# A helical minibinder against a Cytophagales heme biosynthesis enzyme

The target was an enzyme of heme biosynthesis from Cytophagales, or possibly one domain of it.

Target sequence: MANLNRISQLLDYINEDPDDPFNFYALAIEYQQQDKNRAKEYFELLLERFPLYLPTYFHAAVCFIEWQEFAKAGQIYKKGITLAQQQGNQHAERELRNAYLNFQLEYED

The site was mostly helical. It offered aromatic and aliphatic side chains (L10, Y13, F22, Y25, I29, P55, F58), several acids (E16, D17, D20, E30, E95) and the basic R6.

The starting binder had 91 residues: SEAERARLMRELVERHLDEIEGMTLDEAMARYKNEFMPELDALLAAAESEEDRRYYRRRRFKADWVYDRINERAAQGATVSYLRRLLAAMA

Folding the sequences together gives this model.
């Protein structure tokens, strides 16, 4: 069940700070198990409007796998790996590469 | 300055991420509550401008969101990796 109080607070912060991707990211996470369509819309917004927000990539890819959109998930992992390299974020790069490898072994032939 | 407060926040988050390496979720959450959150509160308390105070108050909200989310998900299989990802996202 989505937590309505946290969602209301996040929506308020979006009105105050619409350029902060965290609030959209947190909303996507709040909805991911309860309202797939809303979660998908927020992840797609993040990928389009905030493509440099690295945290999106791992969570979005996992969700798209759960929603059986495997081609999309693979593209998200690859973009996330490239972005982590560009930002010098070795930990995130390693996590994304490991997740992408497991994804390839299970869902790409 | 704006760059300085962002740098301090990023360094706090990165240090905490390094410190919880290898911990269980319970250990990491205890450190989060007992060390990370108080350090963030100290940054807020030391802030000398209303702009810096507003910045740290918003980060404190994010820290509360992360804590509540992990506690809610603990019985549903939340992991230290999940905590690490959410914590990195708030920086």
């Amino acid at each position: 069940m989505a937590n309505l109080n946290r969602i209301s607070q996040l929506l308020d912060y979006i009105n105050e700070d619409p350029d902060d991707p965290f609030n959209f990211y947190a909303l996507a996470i709040e909805y991911q198990q309860q309202d797939k369509n809303r979660a998908k819309e927020y992840f797609e917004l993040l990928l389009e409007r905030f493509p440099l927000y690295l945290p999106t990539y791992f969570h979005a890819a996992v969700c798209f796998i759960e929603w059986q959109e495997f081609a999309k998930a693979g593209q998200i992992y690859k973009k996330g790996i490239t972005l982590a390299q560009q930002q010098g974020n070795q930990h995130a790069e390693r996590e994304l590469r490991n997740a992408y490898l497991n994804f390839q072994l299970e869902y790409e032939d | 300055s704006e760059a300085e407060r962002a740098r301090l926040m990023r360094e706090l988050v990165e240090r905490h991420l390094d410190e919880i390496e290898g911990m269980t979720l319970d250990e990491a959450m205890a450190r989060y509550k007992n060390e990370f959150m108080p350090e963030l509160d100290a940054l807020l308390a030391a802030a000398e401008s209303e702009e810096d105070r507003r910045y740290y108050r918003r980060r404190r909200f994010k820290a509360d969101w992360v804590y509540d989310r992990i506690n809610e998900r603990a019985a549903q299989g939340a992991t230290v990796s999940y905590l690490r990802r959410l914590l990195a996202a708030m920086a």

Its helix 3 lay along the target's N-terminal region, while helix 4 reached from F22 and Y25 toward H91 and E95. Every structure and outcome here is a computer prediction, with nothing measured. Each mutant was built on the best design so far, the incumbent, and compared with it.

## The charged contacts of helices 3 and 4

What R to V at position 58 produced was unaltered predicted binding. On helix 3, the arginine had rested against target Y13 and formed salt bridges with E16 and D17. Valine kept only Y13, suggesting that those ion pairs added little, as is common when they face water. The starting design remained the incumbent.

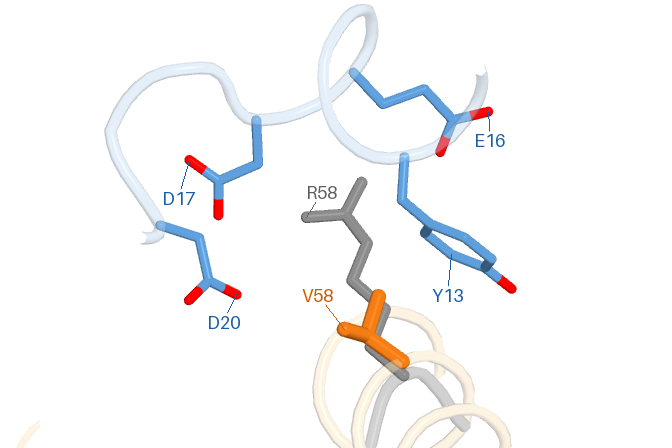
R to V at 58 near target Y13, E16, D17 and D20, with the old side chain gray, the new one orange and target residues blue. These views use one predicted model apiece and draw its polar contacts as dashes; the text follows the consensus of the predictions, so the two can differ.

A mutant combining R to Q at position 69, E to D at 72, R to K at 85 and L to Q at 86 was predicted to bind far less tightly. The shorter D72 lost the salt bridge to target R6, and polar Q86 left Y25 for P55. K85 still paired with target E95 but gave up F58 and H59. The pose shifted, and binder A89 lost its backbone hydrogen bond to target Y53. No single substitution could be blamed.

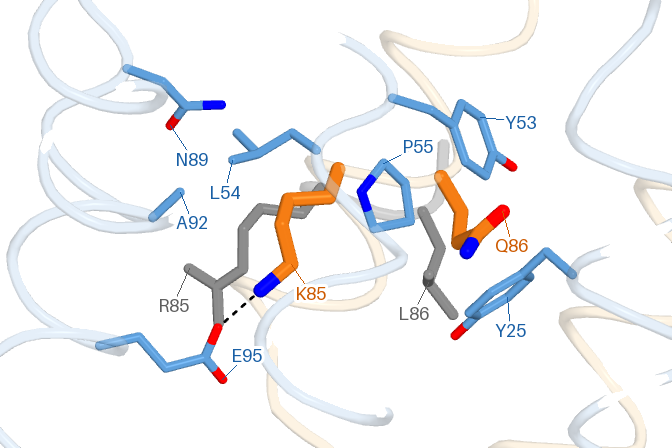
R to K at 85 and L to Q at 86 near target Y25, P55 and E95, with the old binder laid onto the new pose.

Applied to the incumbent, K to R at position 62 favored binding in the model, and was carried forward. Both residues bridged to target D20 and leaned on F22, so the contacts alone did not explain the gain. Arginine's flat guanidinium may suit a carboxylate beside an aromatic ring better than lysine's amine does.

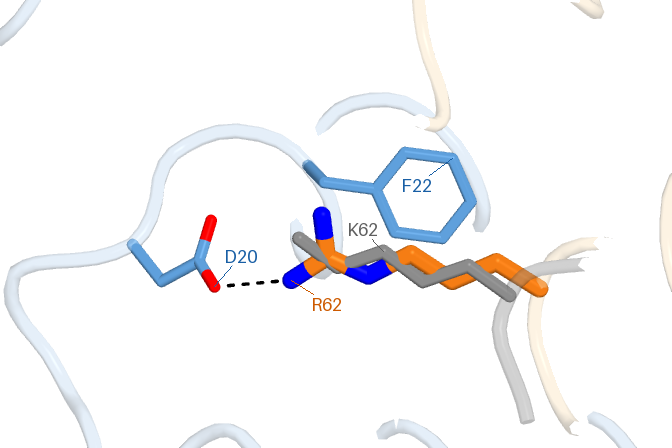
K to R at 62 beside target D20 and F22.

## The rim and the aromatic surface

Together, R to T at position 31, R to K at 54 and Y to E at 82 produced tighter predicted binding, and this mutant became the incumbent. Position 31, on helix 2, was off the interface, and either residue at 54 only grazed target E16. Glutamate at 82 gave up the tyrosine's contact with target H59. Binder R69 no longer sat close to target R6, which may have eased repulsion, but the source of the gain was unclear.

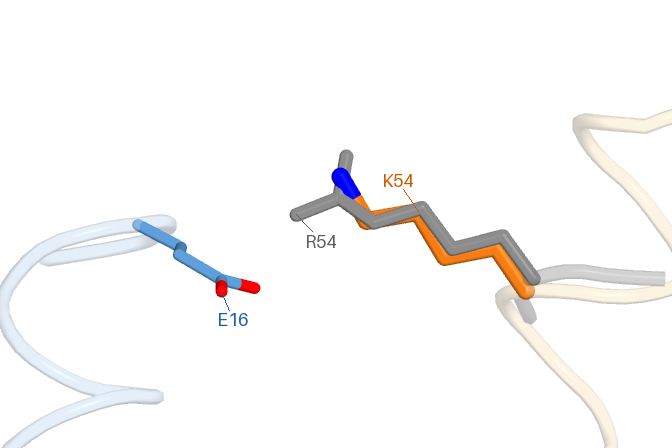
R to K at 54 near target E16.

Taken alone, S to T at position 49 was expected to bind about as tightly as the incumbent, and was not kept. Neither side chain engaged the target from this loop.

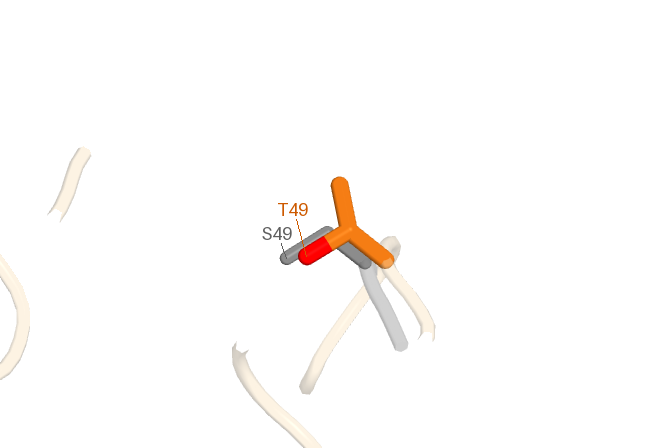
S to T at 49, with no target residue close enough to draw.

Combining F to V at position 61, W to Y at 65 and L to M at 86 strongly disfavored modelled binding. Binder F61 had covered target Q9, L10 and Y13, whereas valine reached only Y13. Tyrosine at 65 preserved the hydrogen bond to target E30 and picked up L10, but lost I29. M86 merely brushed target Y25 and I29. Thinner hydrophobic packing across both helices was a plausible cause.

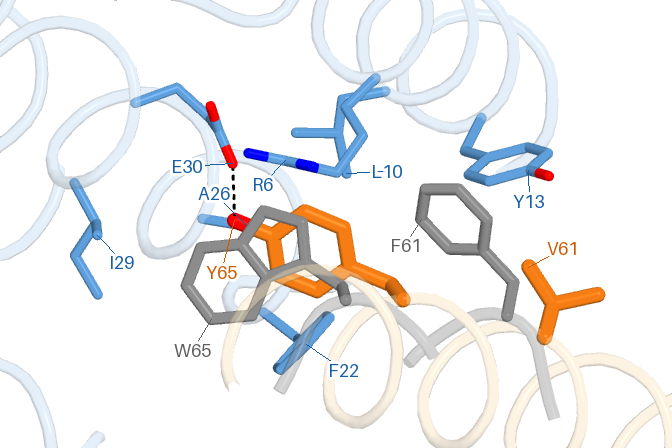
W to Y at 65 and F to V at 61 against target L10, Y13, F22, I29 and E30.

What came of E to M at position 72, S to D at 81, R to A at 85 and A to I at 89 was much weaker predicted binding. M72 and A85 had no charge with which to hold target R6 and E95. The bulkier I89 touched target Y53 and P55 but lost Y25 and the backbone hydrogen bond. A new hydrogen bond from D81 to target H91 evidently did not compensate.

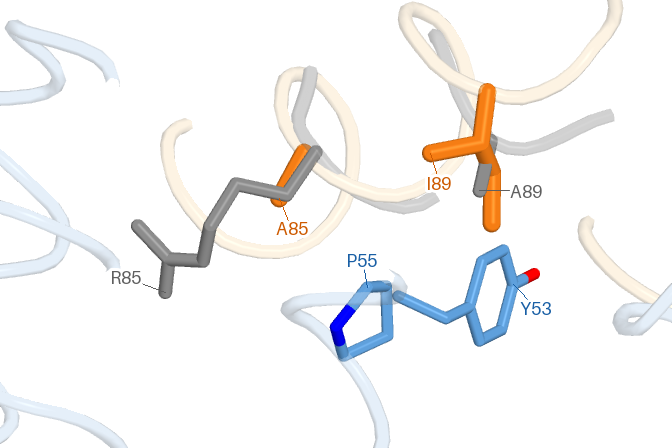
A to I at 89 and R to A at 85 near target Y53 and P55, with the old binder laid onto the new pose.

The mutant with R to K at position 58, E to D at 72 and R to A at 85 was also expected to bind far less tightly. Its salt bridges to target E16, D17, R6 and E95 disappeared, although Y13 and F58 stayed in contact. Binder A89, itself unchanged, lost target Y25 and the bond to Y53. Since valine had been tolerated at 58, positions 72 and 85 were the likelier culprits.

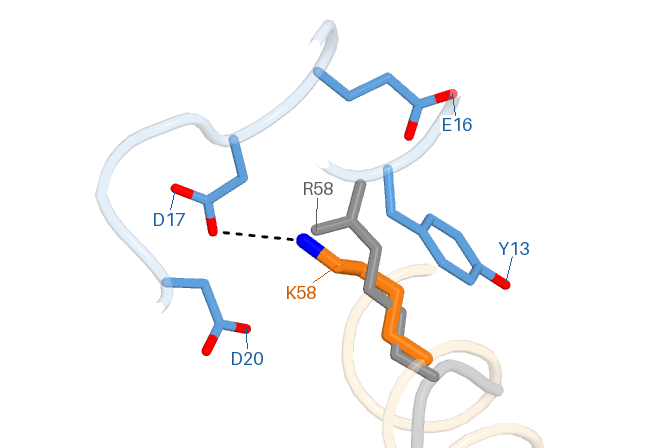
R to K at 58 near target Y13, E16, D17 and D20.

Applied together, F to L at position 61, R to K at 85 and A to L at 89 disfavored predicted binding. Leucine at 61 retained only target Y13, and K85 lost both F58 and E95. L89 met target F22, Y25 and P55, but without the backbone bond to Y53. The pose shifted and binder L86 left Y25, so added bulk at 89 may have displaced helix 4.

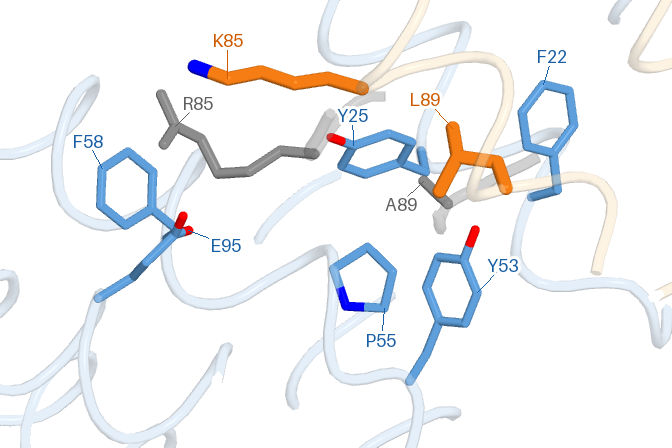
A to L at 89 and R to K at 85 near target F22, Y25, Y53, P55, F58 and E95.

S to N at position 81 produced no real change in computed binding, and the incumbent stayed. Both small polar residues only skimmed target E95 from the edge of helix 4.

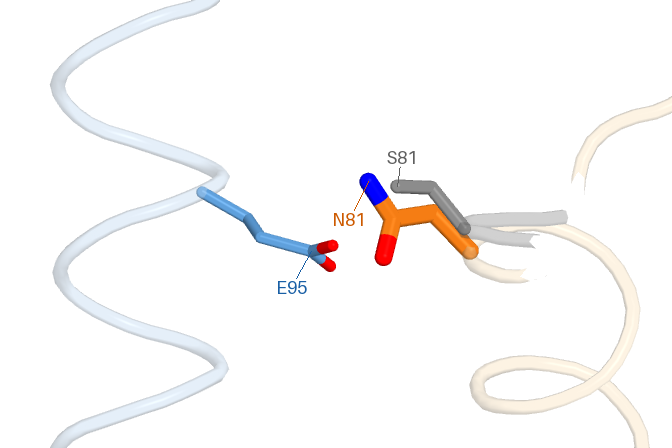
S to N at 81 near target E95.

A mutant carrying K to A at position 54, F to G at 61 and L to F at 86 was predicted to bind less tightly. A54 lost a marginal contact with target E16, while F86 kept Y25 and added I29. Glycine stripped away the ring that had covered target Q9, L10 and Y13, and it also tends to destabilize helices. Position 61 was therefore the natural suspect, though it was not tested alone.

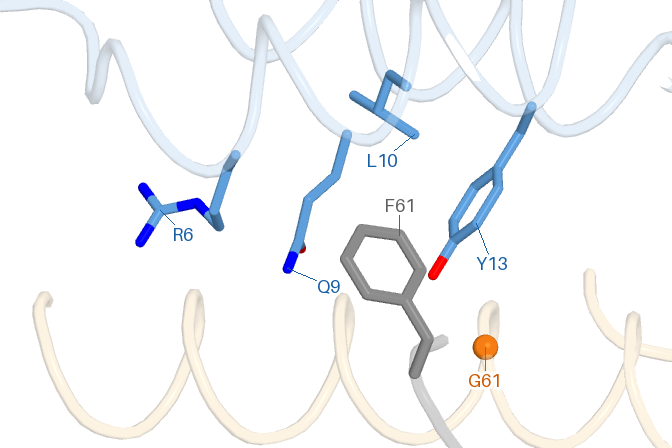
F to G at 61 opposite target R6, Q9, L10 and Y13.

## The acidic loop, the end of helix 4 and the outer surface

On its own, R to D at position 62 disfavored binding in the model. Contact with target F22 survived, but the salt bridge to D20, in the target's acidic loop, became a close approach of like charges. Binder R59 paired with D20 instead, apparently without making up the loss.

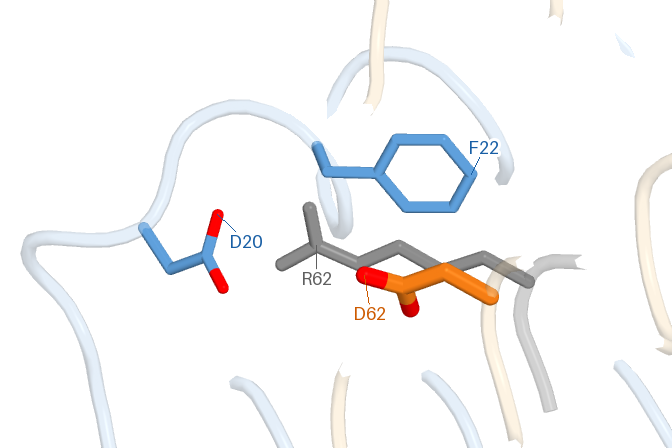
R to D at 62 beside target D20 and F22.

R to N at position 69, L to I at 86 and A to T at 89 jointly produced much weaker predicted binding. N69 hardly reached target I29, where arginine had packed, while I86 kept Y25 and added P55. T89, like isoleucine before it, lost target Y25 and the backbone bond to Y53. A branched side chain may fit poorly where helix 4 approaches so closely.

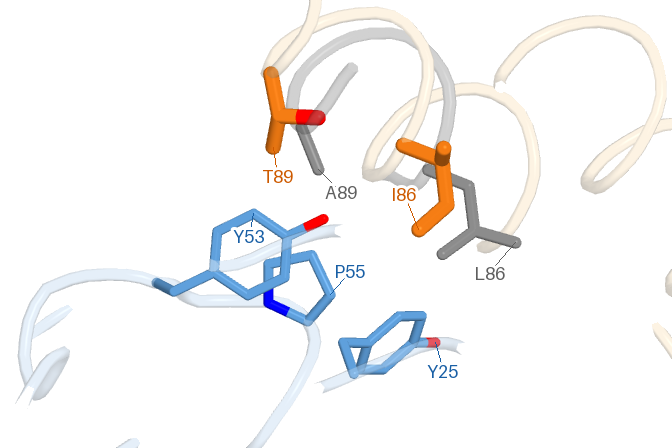
A to T at 89 and L to I at 86 near target Y25, Y53 and P55, with the old binder laid onto the new pose.

With D to E at position 18, G to N at 22, A to E at 30 and S to N at 81, the binder was expected to hold the target about as tightly as the incumbent, which stayed. The first three positions lay off the interface, and N81 again just grazed target E95.

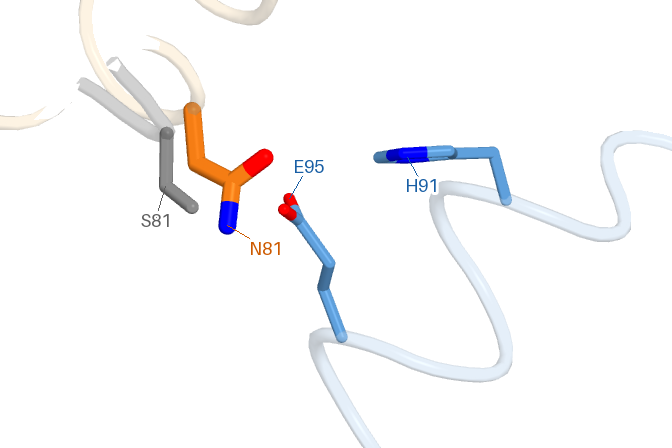
S to N at 81 near target H91 and E95.

Applied to the incumbent, E to D at position 11 was neutral for predicted binding and was not retained. It preserved the charge at a helix 1 position with no lasting hold on the target.

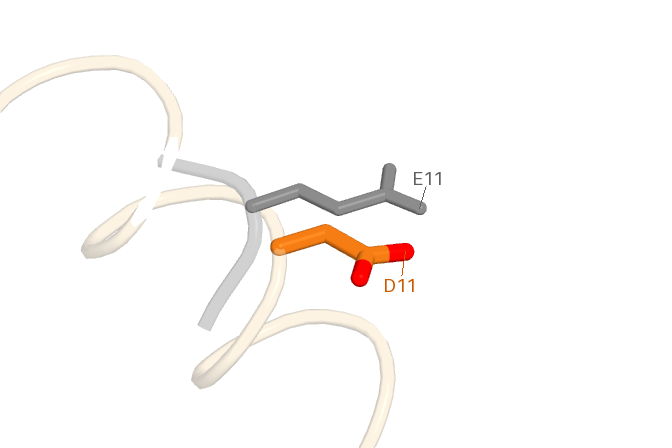
E to D at 11, with no target residue close enough to draw.

What R to A at position 85, L to V at 86 and A to E at 89 produced was far weaker modelled binding. A85 touched target L54, P55 and F58 but could not pair with E95. V86 and E89 both lost target Y25, and the backbone bond to Y53 went too. The pose shifted, and binder E72 parted from target R6, suggesting that changes on helix 4 could unsettle helix 3.

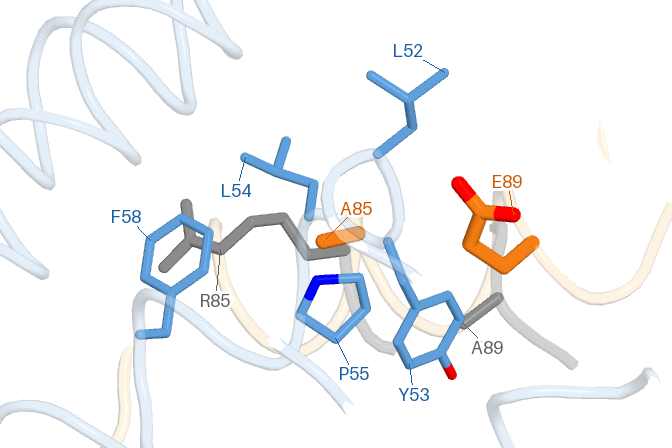
A to E at 89 and R to A at 85 near target Y53, L54, P55 and F58, with the old binder laid onto the new pose.

Taken alone, the mutant with R to E at position 62 was predicted to bind less tightly than the incumbent. Like aspartate, glutamate kept target F22 but put a negative charge beside D20, and binder R59 again stepped in. The same result with both acids pointed to charge rather than length.

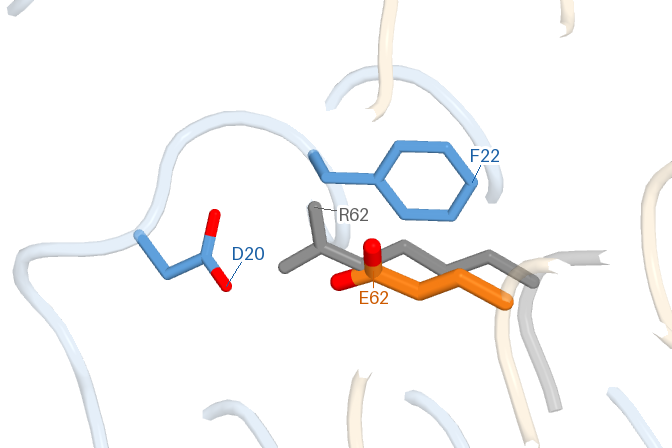
R to E at 62 beside target D20 and F22.

## The I29 patch and helices 1 and 2

Introducing R to Y at position 5, L to M at 8, R to I at 69 and S to N at 81 favored predicted binding, giving a new incumbent. Positions 5 and 8 were off the interface, and N81 had been neutral alone. Isoleucine at 69 kept the contact with target I29, now through a wholly nonpolar side chain. New hydrogen bonds ran from binder R73 to the backbone of target I29, from binder Q76 to target Q33, and from binder E82 to target H59. I69 may have let helix 3 settle closer, but its contribution was not isolated.

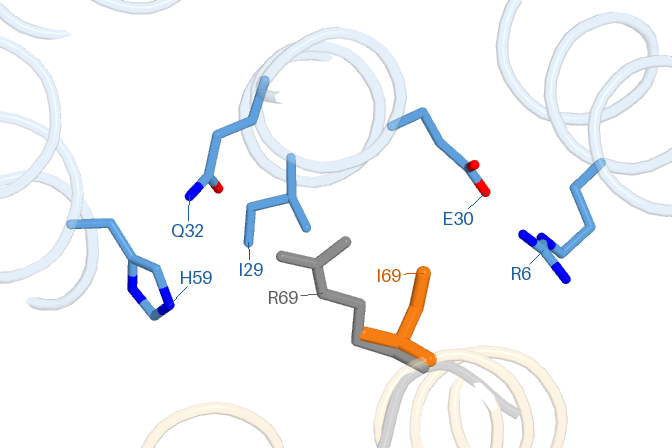
R to I at 69 near target R6, I29, E30, Q32 and H59.

A to G at position 42 produced essentially unaltered computed binding and was not kept. This helix 2 position did not engage the target with either residue, and a regained salt bridge between binder R58 and target D17 brought no evident benefit.

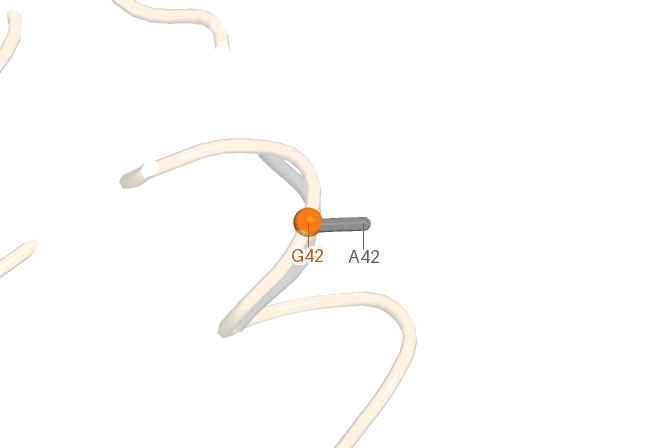
A to G at 42, with no target residue close enough to draw.

## The interface as a whole

The best design was the mutant that introduced I69. It carried Y5, M8, T31, K54, R62, I69, N81 and E82, had a confidently modelled interface, and was predicted to bind far better than the start.

Final sequence: SEAEYARMMRELVERHLDEIEGMTLDEAMATYKNEFMPELDALLAAAESEEDRKYYRRRRFRADWVYDIINERAAQGATVNELRRLLAAMA

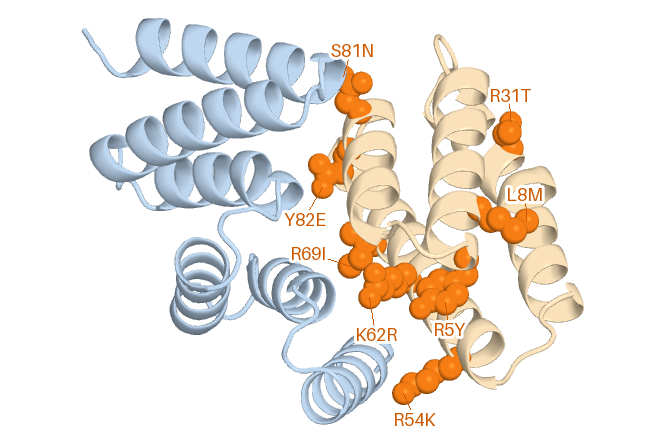
The final complex, with the target pale blue, the binder pale orange and side chains that differ from the start as orange spheres.

On helix 3, the predictions favored large aromatics: F61 over target L10 and Y13, and W65 over F22, A26 and I29, with a hydrogen bond to E30. They accommodated nonpolar I69 against target I29, and favored an acid at 72 long enough to reach target R6. The clearest preference was at 62, facing target D20, where arginine beat lysine and both acids fared worse than arginine.

On helix 4, they favored R85 spanning target F58 and E95, L86 on Y25, and small A89 with its backbone bonded to Y53. Binder M90 rested on target F22 but was never varied. Apart from position 62, these preferences came from combined substitutions and are less certain individually.

Valine at 58, asparagine at 81 and modest changes away from the site were tolerated. The predictions argued against placing an acid beside target D20, shrinking binder residues 61 or 65, giving up the ion pairs at 72 and 85, or adding bulk at 89.